Designing an antibody against a PilZ domain-containing protein

The target is a PilZ domain-containing protein from Hyphomicrobiales: MAHNPRAGDRRRVLKGAKIVFRNSSSVVDCTVRNLSDAGARLDVPSQAGIPDHFDLLIGGGDKPVKCVVRWRRLASIGVAFET

The starting antibody Fv has a heavy chain (HC) and a light chain (LC), each numbered sequentially: VH: QVQLQESGPGLVAPSQSLSITCTVSGFSLTSAAVNWVRQPPGKGLEWLGMIYYDGGTEYNSALKSRLSISKDNSKSQVFLKMNSLHTDDTARYYCARFTNGTIDYWGQGTTVTVSS VL: DIVLTQSPASLSASVGETVTITCRASGNIDKDLAWYQQKQGKSPQLLVYYASNLADGVPSRFSGSGSGTQYSLKINSLQPDDFGSYYCQHEDFPFTFGGGTKLEIK

All structures and binding changes here are computed by a predictive model, not measured.

Could HC E58Y + LC F93Q weaken the interaction with the target? HC E58, in CDR-H2, forms a salt bridge with target R10, while LC F93, in CDR-L3, packs against that arginine and hydrogen-bonds to target N34 through its backbone. Yes, the prediction is weaker binding, so the starting antibody remains the working design. The model cannot place this variant reliably. Losing the negative charge or the nonpolar surface beside R10 could be responsible.

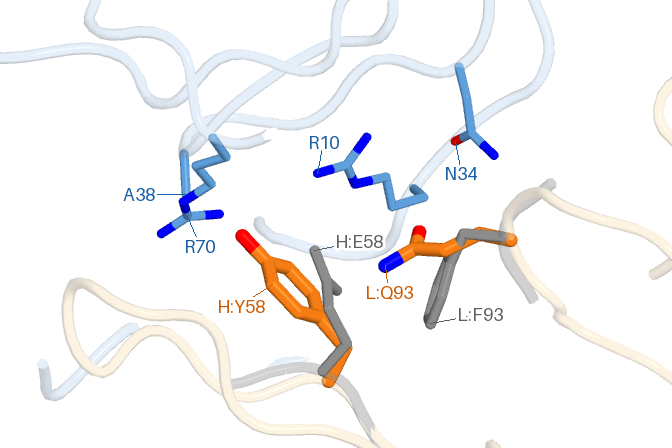
HC E58Y + LC F93Q overlaid on the earlier pose near target R10 and N34, with old side chains gray, new ones orange and target residues blue. The close-ups each come from a single predicted structure, whose polar contacts are dashed; a bond that most other predictions lack is treated as absent in the text.

Say we engineer HC G101R + LC E91G into the binder: gain, loss or no real change? These residues, in CDR-H3 and CDR-L3, both make backbone hydrogen bonds to target R73, and LC E91 adds a salt bridge to it. The model predicts a loss and leaves the pose uncertain. Adding a bulky positive residue while removing an acid may make the site less welcoming to R73, though their effects cannot be separated.

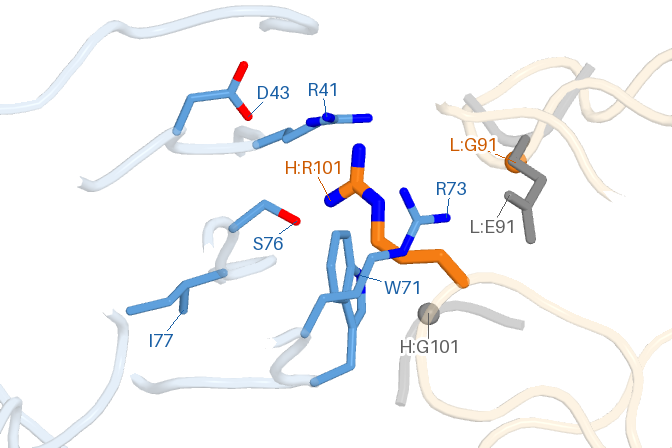
HC G101R + LC E91G overlaid on the earlier pose, with target R41, W71 and R73.

Is HC Y52Q a gain-of-affinity substitution? The tyrosine, in CDR-H2, lies against R70 on a target strand. No, predicted affinity falls, and no dependable binding pose emerges. An aromatic ring offers arginine a flat, electron-rich face, which a flexible glutamine probably cannot replace.

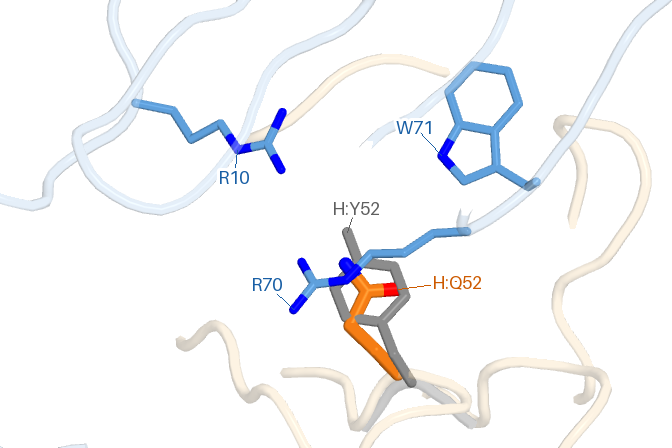
HC Y52Q overlaid on the earlier pose, with target R10, R70 and W71.

Would HC Y52M + LC N28G outcompete the working design? This variant changes the same tyrosine beside target R70, along with a CDR-L1 asparagine whose backbone hydrogen-bonds to target R12. No, it is expected to lose, and its contacts are unresolved. Methionine is hydrophobic but has no ring, and glycine could loosen CDR-L1 even though it can still make a backbone bond. Either may contribute.

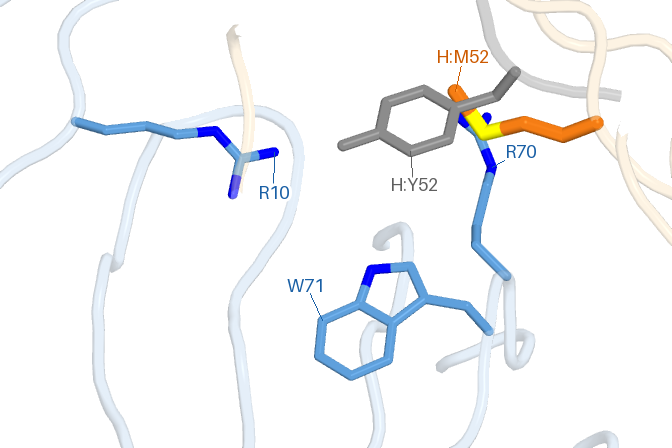
HC Y52M with target R10, R70 and W71.

Would HC G56K be preferred for engaging the target? This CDR-H2 glycine only grazes target R70. No, the working design binds better in the model, which finds no convincing fit for the variant. The loop may need glycine's small size or backbone freedom, and a positive charge near R70 could add to the cost.

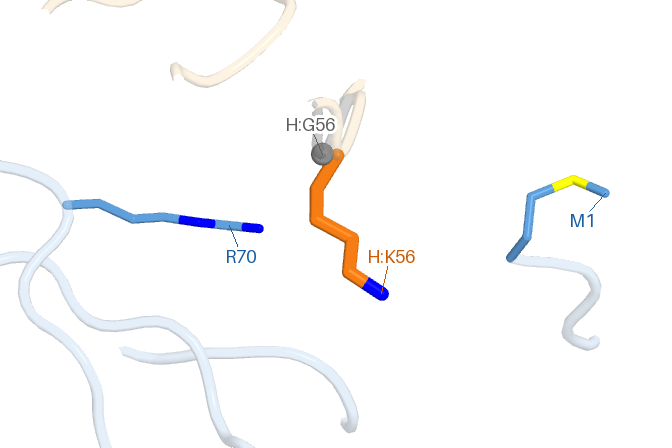
HC G56K overlaid on the earlier pose, with target M1 and R70.

Could LC D92Y weaken the interaction? This CDR-L3 aspartate rests against target N34, hydrogen-bonds to it and forms a salt bridge with target R41. Yes, it likely does, according to the model, and the pose becomes doubtful. Tyrosine cannot supply the charge that pairs with R41, and its ring may also crowd the site.

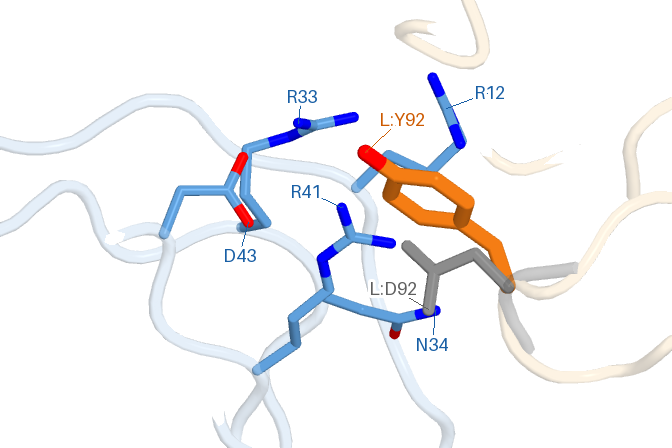
LC D92Y overlaid on the earlier pose, with target R12, N34 and R41.

Say we put HC T102R into CDR-H3, where the threonine makes only glancing contact with target R73. Does binding rise, fall or hold? The model predicts a large gain, and this variant becomes the working design. The new arginine sits close to R73 despite their like charges. Meanwhile LC E91 loses its salt bridge to R73, and LC D30 stops packing against target R33. These contacts do not explain the gain. Arginines can stack when nearby acids offset their charge, but that is only a possibility here.

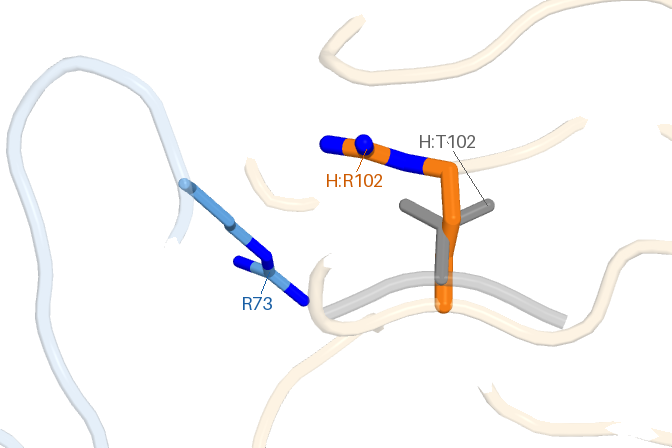
HC T102R with target R73.

Is HC Y52W + HC D54N a gain-of-affinity pair? Both CDR-H2 residues meet target R70, the tyrosine by packing and the aspartate by a salt bridge. No, computed affinity drops sharply, with no trustworthy pose. Tryptophan keeps an aromatic face but may be too large, while asparagine gives up the charge. The pair does not reveal which matters more.

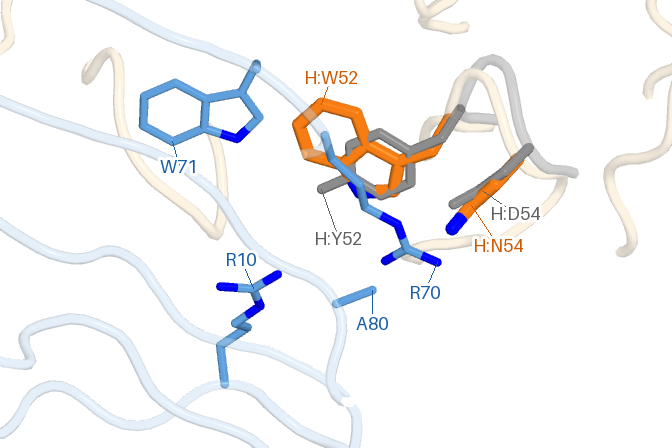
HC Y52W + HC D54N overlaid on the earlier pose, with target R10, R70 and W71.

Would LC F93L outcompete the working design? The phenylalanine lies against R10 in a target loop, with its backbone bonded to target N34. Yes, plausibly it would: predicted binding improves, and the substitution is carried forward. Leucine keeps both interactions, so an aromatic ring appears unnecessary here. The contacts show no clear source for the improvement, though a smaller nonpolar side chain may fit more comfortably.

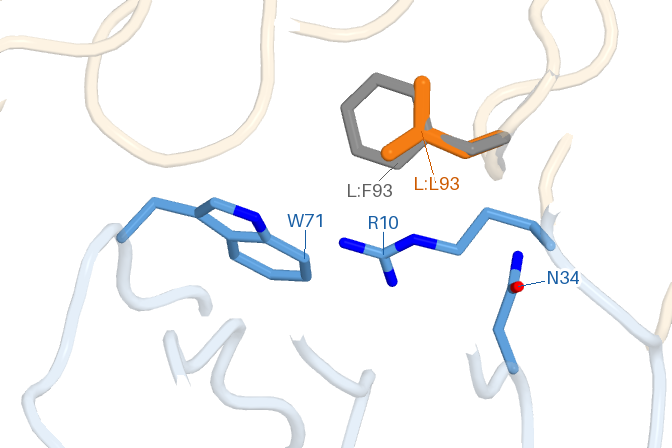
LC F93L with target R10, N34 and W71.

Would HC F98L be preferred over the working design? This CDR-H3 phenylalanine packs against target W71. No, the working design is predicted to bind far better, and the variant's placement is uncertain. The exchange that suited LC 93 does not transfer, probably because leucine lacks the reach and flat surface needed to meet a tryptophan ring.

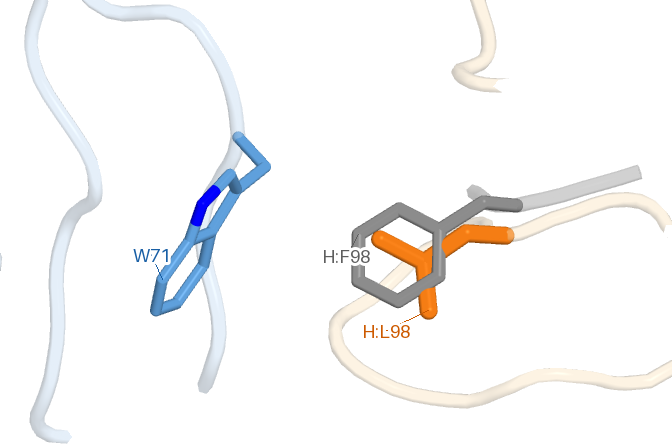
HC F98L overlaid on the earlier pose, with target W71.

Could HC G56N weaken the interaction? The substitution returns to the glycine at the fringe of target R70. Yes, modelled binding is much weaker, and no clear pose is found. Since neutral asparagine and positive lysine both do poorly, charge alone is an unlikely explanation. There may be little room for a side chain, or the loop may rely on a conformation that favors glycine.

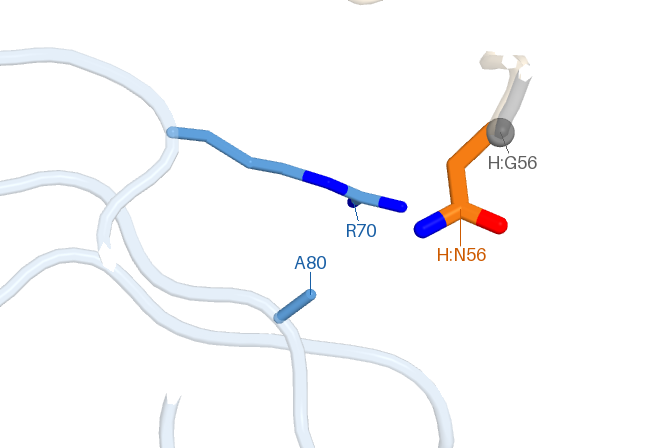
HC G56N overlaid on the earlier pose, with target R70 and A80.

Say we engineer HC Y53F into CDR-H2, where the tyrosine packs against target R70 and hydrogen-bonds to the backbone of target V69. Gain, loss or no real change? No real change is predicted, and the working design stays as it is. Phenylalanine loses the hydrogen bond but still lies against R70, suggesting that the ring does the useful work and the hydroxyl is dispensable.

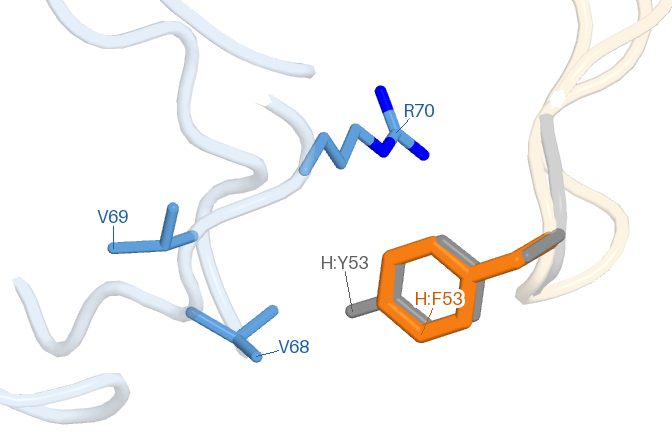
HC Y53F with target V68, V69 and R70.

Is LC D92N a gain-of-affinity substitution? In the working design, the aspartate nestles against target N34 and R41, hydrogen-bonding to the first and pairing its charge with the second. No, it greatly reduces predicted affinity and leaves the contacts undefined. Asparagine has nearly the same shape and can still hydrogen-bond, so this result, together with that for tyrosine, points to a need for the negative charge.

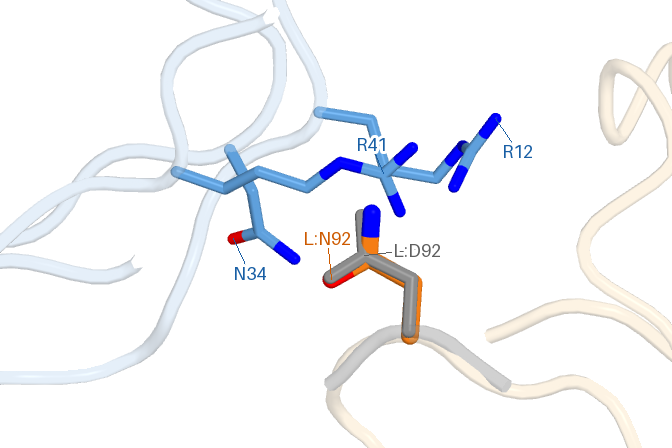
LC D92N overlaid on the earlier pose, with target R12, N34 and R41.

Would HC E58T outcompete the working design? Here the glutamate that forms a salt bridge with target R10 is changed by itself. No, it is expected to lose by a wide margin, and the model cannot settle on a pose. Threonine is short and neutral, so the likely cost is the salt bridge, which the earlier tyrosine could not make either.

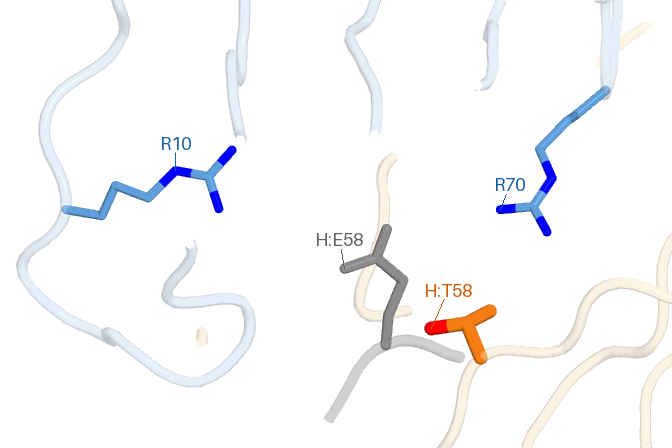
HC E58T with target R10 and R70.

Would HC Y53L + LC L93K be preferred for engaging the target? The tyrosine contacts target V69 and R70, while the leucine contacts target R10 and N34. No, the working design binds far better in the prediction, and the variant has no reliable pose. One substitution removes the ring beside R70 and the other puts a positive charge near R10. Both are plausible liabilities, but neither is tested alone.

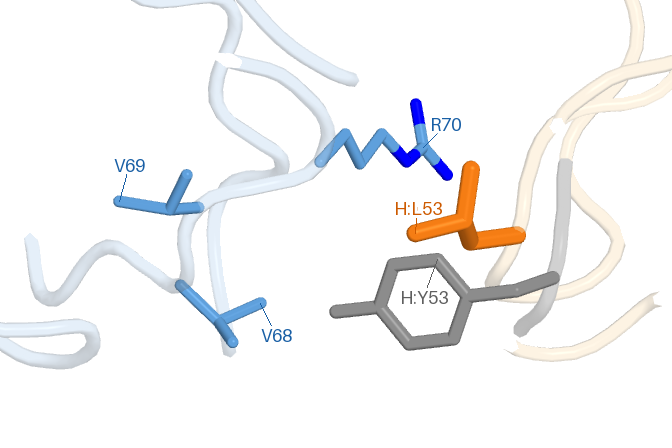
HC Y53L overlaid on the earlier pose, with target V68, V69 and R70.

Could HC A33G + HC Y53F weaken the interaction? The alanine, in CDR-H1, has no consistent contact with the target, while the tyrosine meets target R70 and the V69 backbone. Unlikely: the pair is predicted to strengthen it greatly, and it joins the working design. The glycine makes no lasting contact either, and phenylalanine keeps only the R70 packing, but HC N100 in CDR-H3 gains a backbone hydrogen bond to target R73. Because HC Y53F alone changed little, HC A33G probably drives the gain, by itself or in concert with it. Removing a methyl group may let the neighboring loops settle closer to the target.

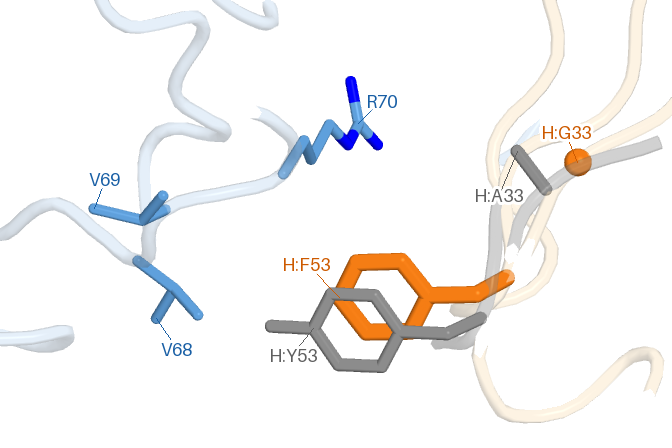
HC A33G + HC Y53F with target V68, V69 and R70.

Say we engineer HC Y52R, replacing the ring that lies against target R70. Gain, loss or no real change? The prediction is a large loss, with the binding geometry left in doubt. Unlike at HC 102, placing arginine beside arginine is not rewarded. Charge repulsion may contribute, but every replacement tried here, alone or in a pair, fares worse, suggesting that tyrosine's particular size and flat face suit the site.

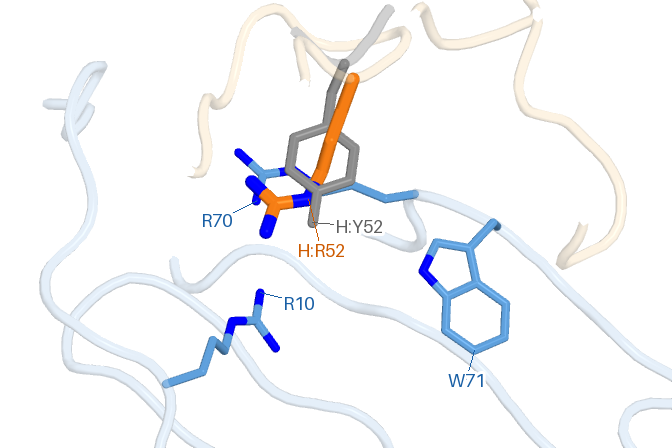
HC Y52R overlaid on the earlier pose, with target R10, R70 and W71.

Is LC D32Q + LC L93Y a gain-of-affinity pair? The CDR-L1 aspartate forms salt bridges with target R41 and R73, and the leucine sits against target R10 with its backbone bonded to N34. No, predicted affinity falls steeply, and the pose is unresolved. Neutralizing an acid shared between arginines is a likely cause, but the bulkier, more polar tyrosine may also be to blame.

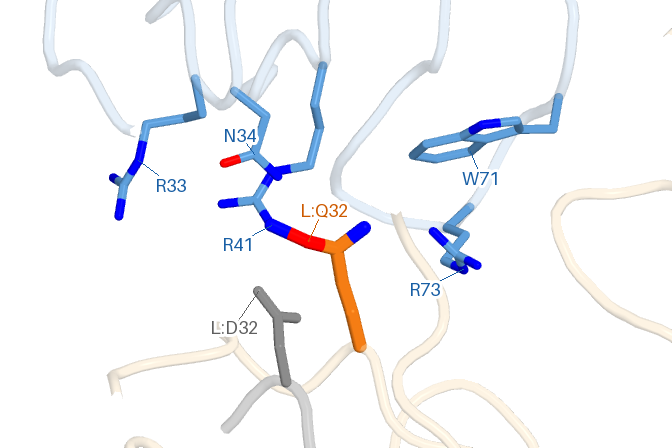
LC D32Q with target R33, N34, R41, W71 and R73.

The best design overall carries HC A33G + HC Y53F + HC T102R + LC F93L: VH: QVQLQESGPGLVAPSQSLSITCTVSGFSLTSAGVNWVRQPPGKGLEWLGMIYFDGGTEYNSALKSRLSISKDNSKSQVFLKMNSLHTDDTARYYCARFTNGRIDYWGQGTTVTVSS VL: DIVLTQSPASLSASVGETVTITCRASGNIDKDLAWYQQKQGKSPQLLVYYASNLADGVPSRFSGSGSGTQYSLKINSLQPDDFGSYYCQHEDLPFTFGGGTKLEIK

It is predicted to bind far better than the starting antibody, with a confidently modelled interface. In that model, HC R102 packs against target R73, and LC D92 also forms a salt bridge with target R12. The unchanged framework residue HC K64 reaches a target loop, touching R6, hydrogen-bonding to the A7 backbone and pairing with D9.

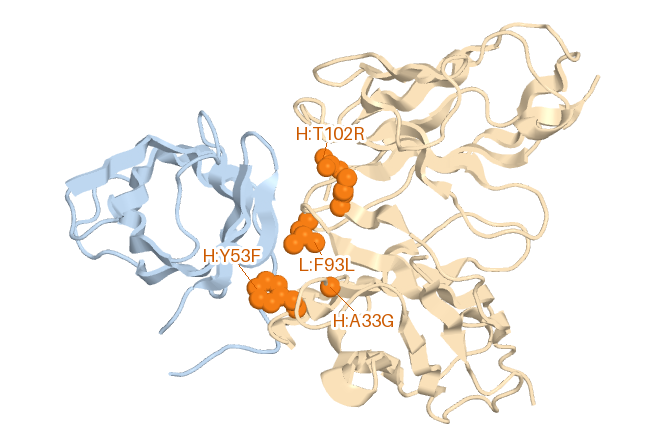
The final complex, with the target pale blue, the binder pale orange and side chains that differ from the start shown as orange spheres.

The predictions favor a binder that meets this arginine-rich surface with well-placed acids. The evidence is clearest for LC D92, facing target R41 and N34, and HC E58, facing target R10. HC D54 at target R70 and LC D32 at target R41 and R73 also look worth keeping, although they were changed only in pairs.

The predictions also favor aromatic rings against the target's strands: tyrosine at HC 52 and phenylalanine or tyrosine at HC 53 for R70, and phenylalanine at HC 98 for W71. Beside target R10, leucine is the best residue tried at LC 93. Glycine is favored at HC 56 and, alongside HC F53, at HC 33. Target R73 is held by backbone hydrogen bonds from HC N100, HC G101 and LC E91, with arginine favored next to it at HC 102.

In these models, the changes to avoid are neutralizing the interface acids, replacing those rings with nonaromatic side chains and adding bulk at HC 56. New positive charge generally accompanies weaker predicted binding, so HC R102 is best treated as an exception specific to its position.